# Reading a minibinder interface on NADH-quinone oxidoreductase subunit C

A tryptophan set in a loop was the landmark of this site. It belonged to our target, NADH-quinone oxidoreductase subunit C from Bacteroidota, a component of respiratory complex I. Every structure and every effect on binding described here was computed, and none was measured.

The target sequence: MDNIQLTEFIKSIGKDIEIKEGRQYLEVTILPQNLIPLARQLRERDEAQFDYLFCLTGVDYGQDLGVIYHLRSTVHNHAIVLKTRTSDREQPQLPSVVELWKTADFHEREVYDLLGIRFSGHPDMRRLFLDNSWGYPLRKDYVDDINIVTK

The starting minibinder, 71 residues long: GIHVESHADSDKVEQVVDFALELIRERRPRRPATKTRMYPVIIRDSNGDRYLVLVFVDDRGDKTIRVFEAR

In silico complex, binder last:
């Protein structure tokens, strides 16, 4: 599908979505509670077949924490960017997509490790790189008197 | 060898990597390691931009480096 067709398709299956055309990909923003129903249809519907998650990035927007997913169909060769975010900085939690894309396993642990976002439904939610003496160093408000070196 | 994976778009990544490698030389064990070690470093540049650098060193001394901009 082209971006016009993708827009109409995603509007037909998504709830409370925002769609805009990005620089390279169509960008779809959805509330966390609606993420998994949409993502499942994106993976499973014959028109969509987004079978390849090729980027998963955590982001600190200042007030919100979020995740950006880059999805591609190896069948249709179309791609989109999917985004979701939470305003809860104290106990941030987003739904895991690992049941849809197994490559998300370590990517979600990386985001938890560096930004502190937990992924509900993840089979083994624990830090990937840093030990528990660390805070979440990719957060905008991170402070560390020991490990920051100014150059 | 050294392999660098950057998640930052800064042209300063090479300088940040070089500085991180200099800082961790003091942390290498006197005896050879028997497993991969990881050395996290946070570097703040002169513009105030922050980088998280993860340096993975295997048992042969080969390095893989991941760089994140933490602004």
């Amino acid at each position: 599908m082209d971006n016009i067709q993708l827009t109409e398709f995603i509007k037909s299956i998504g709830k409370d979505i925002e769609i805009k055309e990005g620089r390279q990909y169509l960008e779809v923003t959805i509330l966390p509670q609606n993420l998994i129903p949409l993502a499942r249809q994106l993976r499973e519907r014959d028109e969509a077949q987004f079978d390849y998650l090729f980027c998963l990035t955590g982001v600190d927007y200042g007030q919100d924490l979020g995740v950006i997913y880059h999805l591609r169909s190896t069948v249709h060769n179309h791609a989109i960017v999917l985004k979701t975010r939470t305003s809860d900085r104290e106990q941030p939690q987003l739904p895991s997509v690992v049941e849809l894309w197994k490559t998300a396993d370590f990517h979600e642990r990386e985001v938890y490790d560096l930004l502190g976002i937990r992924f509900s439904g993840h089979p083994d939610m624990r830090r990937l790189f840093l030990d528990n003496s660390w805070g979440y160093p990719l957060r905008k408000d991170y402070v560390d008197d020991i490990n920051i070196v100014t150059k | 060898g050294i392999h660098v994976e950057s998640h930052a778009d800064s042209d300063k990544v090479e300088q940040v990597v070089d500085f991180a490698l200099e800082l961790i030389r003091e942390r290498r064990p006197r005896r050879p390691a028997t497993k991969t070690r990881m050395y996290p470093v946070i570097i703040r540049d002169s513009n105030g931009d922050r980088y998280l650098v993860l340096v993975f060193v295997d048992d042969r001394g080969d390095k893989t480096i991941r760089v994140f901009e933490a602004r």

All the target residues we will meet are numbered above 100, and all substitutions were in the binder. At the start, the binder's second strand covered that tryptophan, Trp134, and paired with the target's backbone from Asn147 to Lys151. Its third and fourth strands met Glu110, Leu114, Phe129 and Leu138. Each mutant was built from, and compared with, the best design so far, the incumbent.

## The helix and the sheet

We began with phenylalanine 19 to glycine and leucine 23 to phenylalanine, which left predicted binding about the same. On the binder's helix, Gly19 gave up nearly all packing against the target's Val149 and Lys151. But Phe23 kept Val149 and reached Asn147, while the binder's Ile43 settled against Val149 and Lys151, perhaps compensating. The starting design stayed the incumbent.

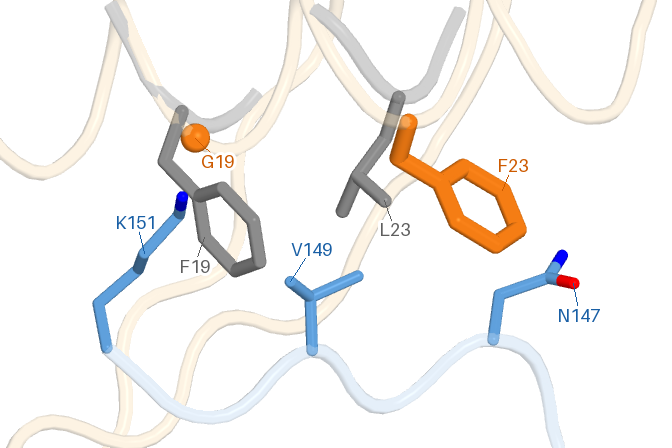
Phenylalanine 19 to glycine and leucine 23 to phenylalanine, with old side chains gray, new ones orange, and target Asn147, Val149 and Lys151 blue. Only one of the repeated predictions is pictured each time, with dashes for its possible hydrogen bonds; only those that persist from model to model count as bonds in the text.

Phenylalanine 68 to lysine with alanine 70 to tyrosine was predicted to diminish binding. Phe68 had rested on the target's Glu110, Leu114 and Leu138, and Ala70 on Leu138. The mutant could not be placed reliably, so we can only suspect that charge or bulk suited those leucines badly.

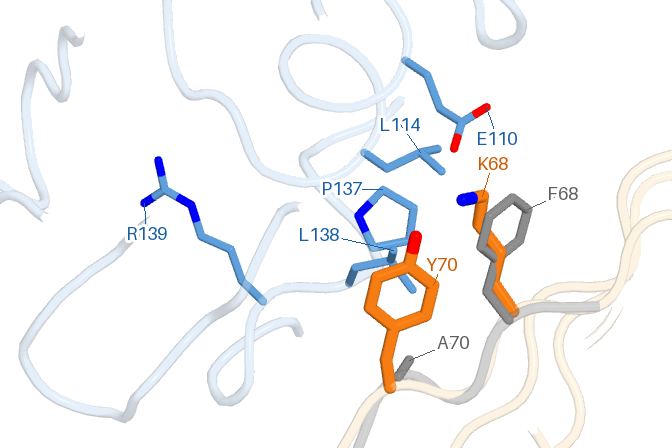
Phenylalanine 68 to lysine and alanine 70 to tyrosine, overlaid on the incumbent's pose near target Glu110, Leu114 and Leu138.

Isoleucine 43 to methionine with arginine 44 to asparagine gave a predicted loss. Ile43 had only grazed the target, whereas Arg44 had lain against Ile148 and made backbone hydrogen bonds with Val149 and Lys151. With no trustworthy pose, the cause stayed open.

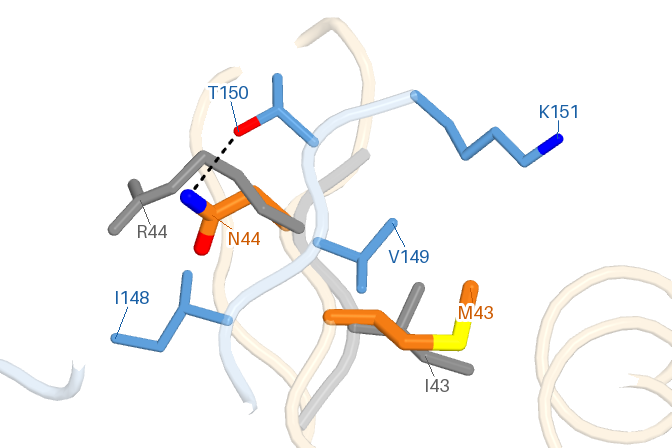
Isoleucine 43 to methionine and arginine 44 to asparagine, along target Ile148 to Lys151.

Phenylalanine 19 to aspartate with isoleucine 42 to proline was a predicted draw, and was not kept. Asp19 formed a salt bridge with the target's Lys151. Pro42, which has no amide hydrogen to donate, lost the backbone bond to Asn147, and it left Tyr142 while retaining Trp134 and Ile148. The binder's Ser46 added a backbone bond to Lys151, so gains and losses may have cancelled.

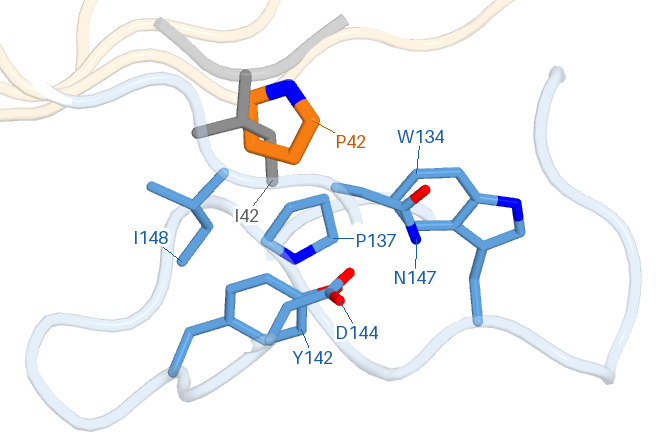
Isoleucine 42 to proline, among target Trp134, Tyr142, Asn147 and Ile148.

Arginine 66 to histidine with alanine 70 to phenylalanine made a poorer predicted binder. Arg66 had formed a salt bridge with the target's Glu110 and leaned on Phe129. No convincing complex emerged, but the shorter, mostly neutral histidine probably could not replace that bridge, and Phe70 may have crowded Leu138.

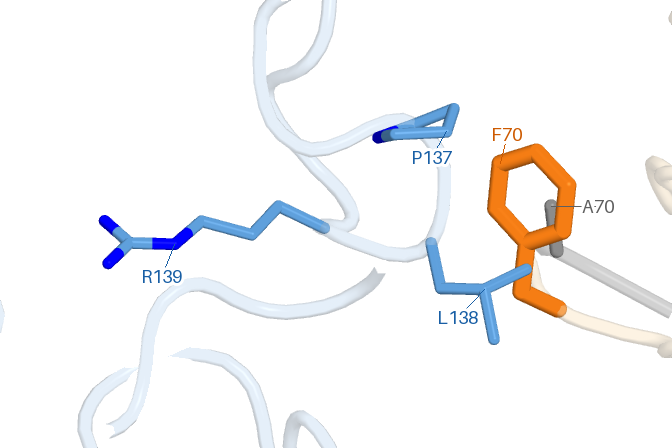
Alanine 70 to phenylalanine, beside target Pro137, Leu138 and Arg139.

Methionine 38 to valine with leucine 52 to isoleucine diminished predicted binding. Met38 had touched the target's Phe129, and Leu52 had nestled among Leu114, Pro137 and Leu138. Both replacements branch close to the backbone and may have fitted less well, though the mutant's placement was too uncertain to tell.

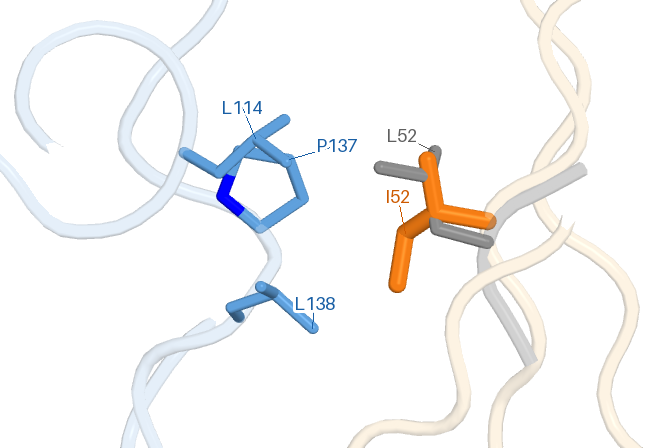
Leucine 52 to isoleucine, facing target Leu114, Pro137 and Leu138.

## The second strand and the target's Trp134

Phenylalanine 19 to tryptophan with isoleucine 42 to leucine was predicted to boost binding, and this mutant became the incumbent. Trp19 held the target's Lys151 but released Val149, and the binder's Leu23 and Ile43 also closed on Lys151. Leu42 kept Trp134, Tyr142 and Ile148, while losing the backbone bond to Asn147. Snugger packing was a plausible reason, though neither substitution could be credited alone.

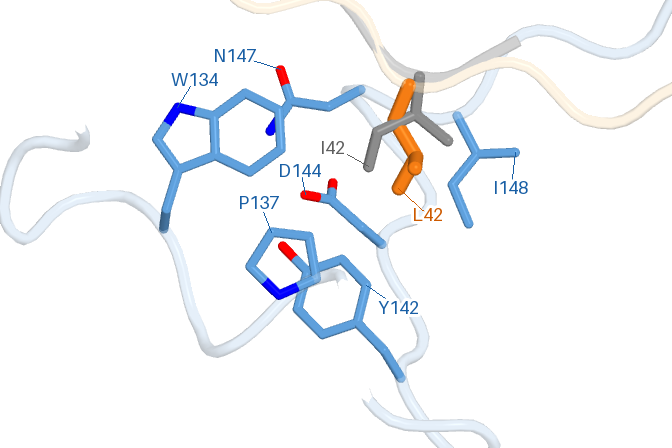
Isoleucine 42 to leucine, among target Trp134, Tyr142 and Ile148.

Next came arginine 44 to asparagine with phenylalanine 56 to aspartate, a predicted loss. Asn44 preserved the arginine's contacts. Asp56, however, abandoned the target's Phe129, and the binder's Arg66 lost its salt bridge to Glu110. Putting a carboxylate where two aromatic rings had met seemed the likelier cause.

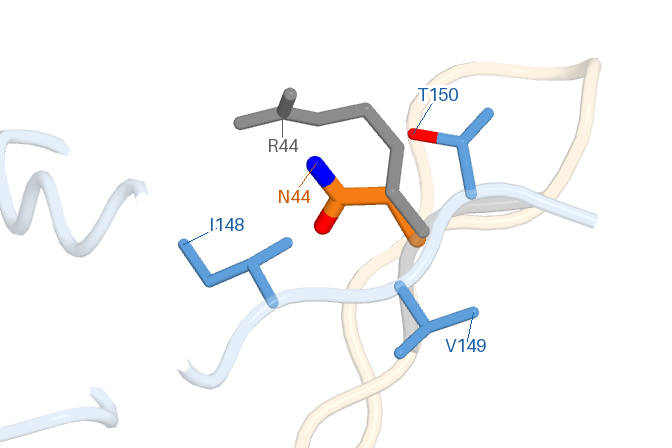
Arginine 44 to asparagine, alongside target Ile148, Val149 and Thr150.

With proline 40 to methionine and arginine 66 to asparagine, we got a poorer predicted binder. Met40 stayed on the target's Trp134 but traded Leu130 for Tyr142 and Asn147. Asn66 touched Phe129 but had no charge to offer Glu110. New contacts formed elsewhere, yet the binder's Met38, Leu42 and Ala70 each lost a packing partner, suggesting a wider rearrangement.

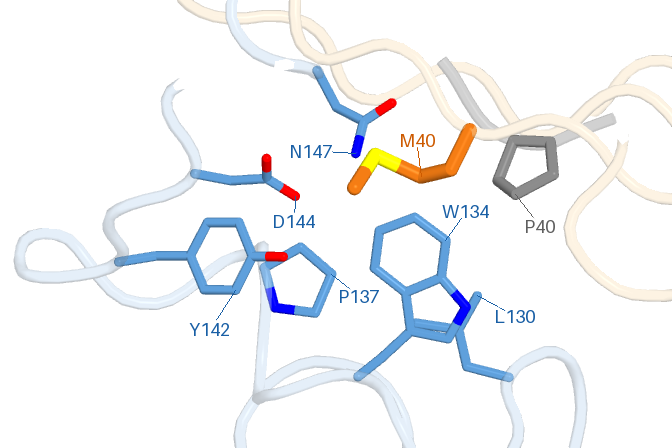
Proline 40 to methionine, near target Leu130, Trp134, Tyr142 and Asn147.

Leucine 42 to threonine with arginine 71 to leucine was predicted to diminish binding. Thr42 retained the target's Ile148 but lost Trp134 and Tyr142, probably being too short and polar to cover those rings. Added contacts, including a backbone hydrogen bond from Leu71 to the target's Lys140, apparently did not make up the difference.

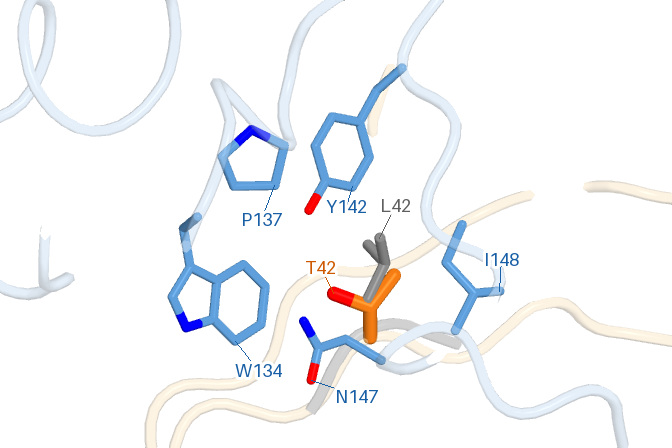
Leucine 42 to threonine, with target Trp134, Tyr142 and Ile148.

## Around the target's Phe129 and Glu110

Methionine 38 to proline with phenylalanine 68 to tyrosine brought a predicted gain, and both were carried forward. Pro38 still met the target's Phe129 and may have stiffened its own loop. Tyr68 preserved the ring's packing against Glu110, Leu114 and Leu138 and added a hydrogen bond to Glu110, a natural partner for a hydroxyl. Either or both could have helped.

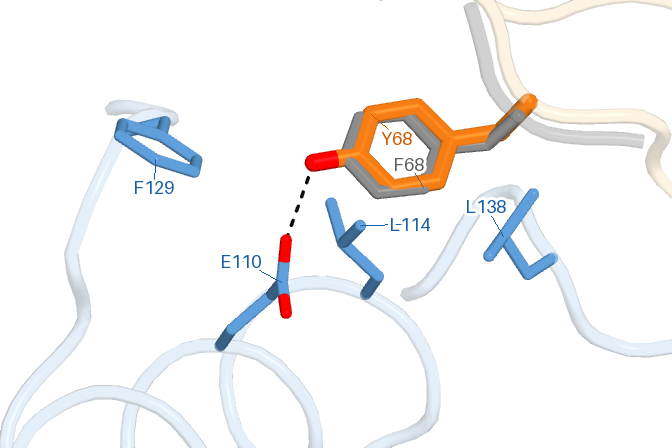
Phenylalanine 68 to tyrosine, amid target Glu110, Leu114, Phe129 and Leu138.

Proline 38 to arginine with aspartate 45 to tyrosine produced a large predicted loss. Arg38 merely brushed the target's Leu128 and Phe129, while position 45 stayed marginal. The binder's Arg50 also lost its bond to the backbone of Lys140. A long, charged side chain was probably a poor replacement for nonpolar packing against Phe129.

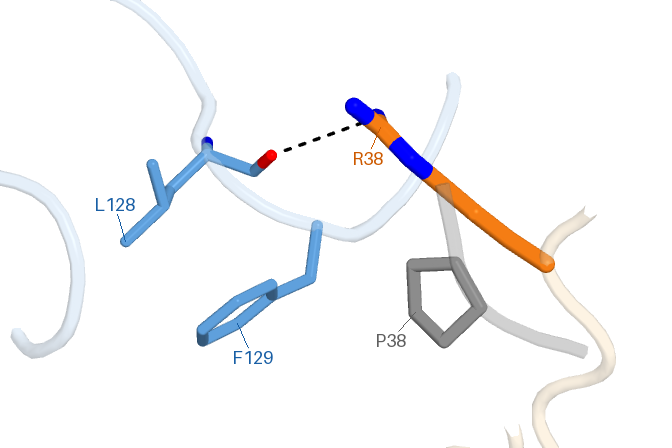
Proline 38 to arginine, next to target Leu128 and Phe129.

## The target's Leu114 and the loop from Pro137 to Tyr142

Proline 40 to isoleucine with leucine 52 to isoleucine yielded a poorer predicted binder. Ile40 kept the target's Leu130 and Trp134, but Ile52 held only Pro137 and Leu138, losing Leu114. Since leucine and isoleucine are isomers, this suggested that shape mattered here as well as hydrophobicity.

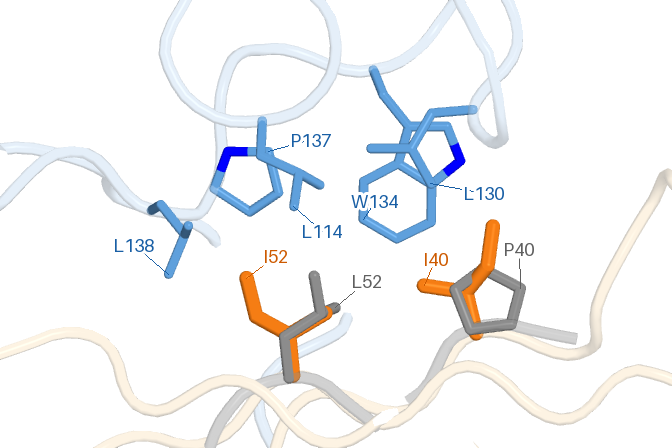
Proline 40 and leucine 52 each to isoleucine, with target Leu114, Leu130, Trp134, Pro137 and Leu138.

Arginine 50 to glutamine with leucine 54 to alanine was predicted to diminish binding sharply. Arg50 had hydrogen bonded to the target's backbone at Arg139, Lys140 and Tyr142, a job suited to its long reach and multiple donors. Gln50 only skimmed Ile148. Ala54 lost Phe129, and the binder's Leu52 slipped off Leu138, so polar and nonpolar losses may both have counted.

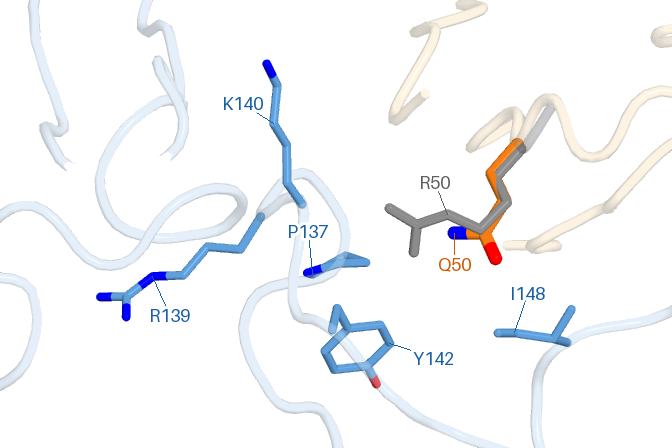
Arginine 50 to glutamine, near target Arg139, Lys140, Tyr142 and Ile148.

Arginine 27 to lysine with leucine 52 to lysine made a far poorer predicted binder, for which no dependable pose was found. Arg27 had hardly met the target, so suspicion fell on Lys52, which would have brought a charge among the target's nonpolar Leu114, Pro137 and Leu138.

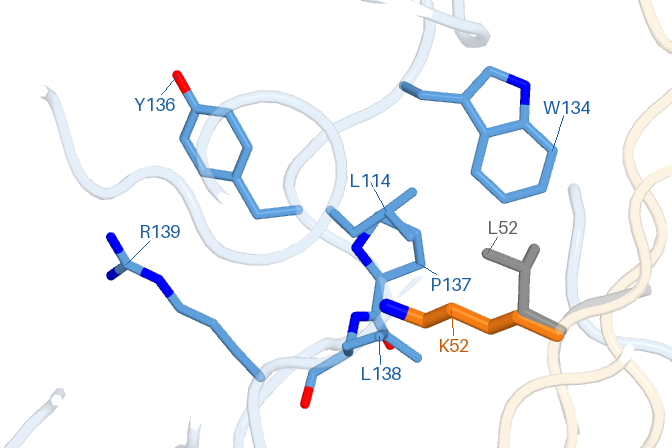
Leucine 52 to lysine, overlaid on the incumbent's pose near target Leu114, Pro137 and Leu138.

For arginine 44 to methionine with leucine 52 to serine, the predicted loss was large. This complex was also uncertain. Methionine could in principle have kept the backbone pairing with the target's Val149 and Lys151, but a small, polar serine seemed unlikely to fill the space that Leu52 had occupied.

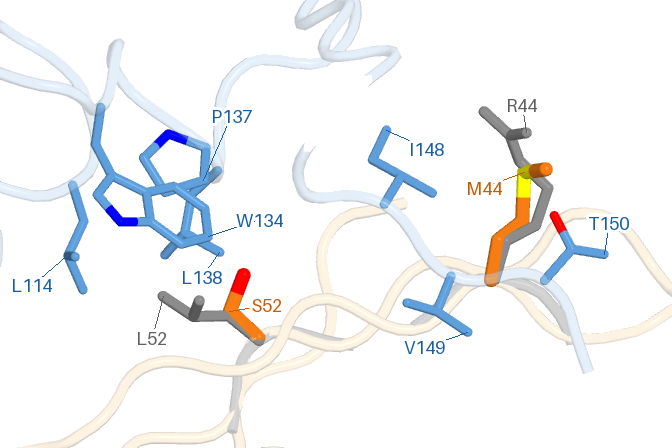
Arginine 44 to methionine and leucine 52 to serine, overlaid on the incumbent's pose near target Leu114, Leu138, Ile148 and Val149.

Glutamate 5 to serine with arginine 71 to asparagine gave a better predicted binder, which became the incumbent. Position 5 had no lasting target contact before or after. Asn71 made a backbone hydrogen bond with the target's Lys140, which Arg71 had scarcely reached. Leu71 had made that bond too, in a mutant that lost, so the contacts did not fully explain the gain.

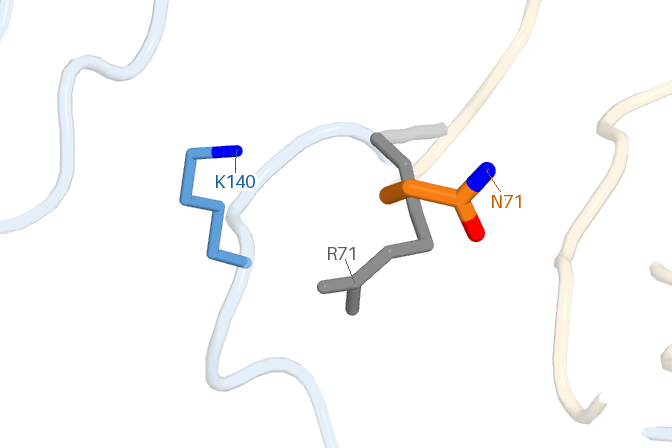
Arginine 71 to asparagine, beside target Lys140.

## The whole interface

That mutant was the best overall, carrying Ser5, Trp19, Pro38, Leu42, Tyr68 and Asn71. It was a far better predicted binder than the start, with a confidently modelled interface.

Its sequence: GIHVSSHADSDKVEQVVDWALELIRERRPRRPATKTRPYPVLIRDSNGDRYLVLVFVDDRGDKTIRVYEAN

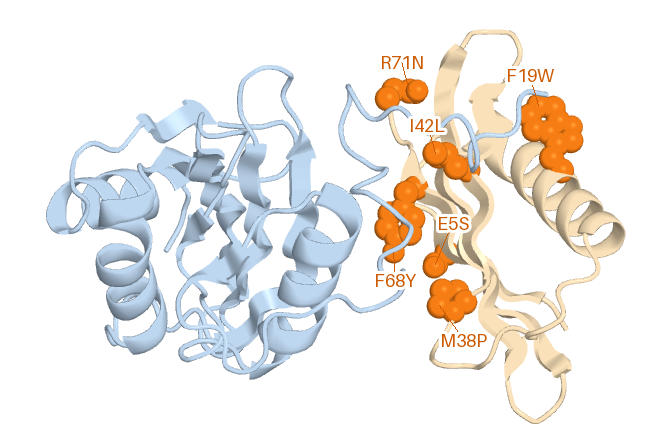
The final complex, with the target pale blue, the binder pale orange, and side chains that differ from the start as orange spheres.

So what did this target want? Substitutions came in pairs, so the lessons for single positions were inferences. The predictions favored a nonpolar sheet face, with leucine at binder position 52 against the target's Leu114, Pro137 and Leu138, and with Pro40 and Leu42 over Trp134. They favored surrounding the target's Phe129 with the binder's Pro38, Leu54 and Phe56, while the second strand paired with the backbone of Val149 and Lys151.

Around that core, they favored Arg50 for the target's loop backbone, Arg66 and Tyr68 for Glu110, and perhaps Asn71 near Lys140. Position 19 seemed tolerant, although the best design carried tryptophan there. The mutants to avoid, by these predictions, put isoleucine, lysine or serine at 52, threonine at 42, a charge at 38, 56 or 68, or a large ring at 70, or shortened the arginine at 50 or 66.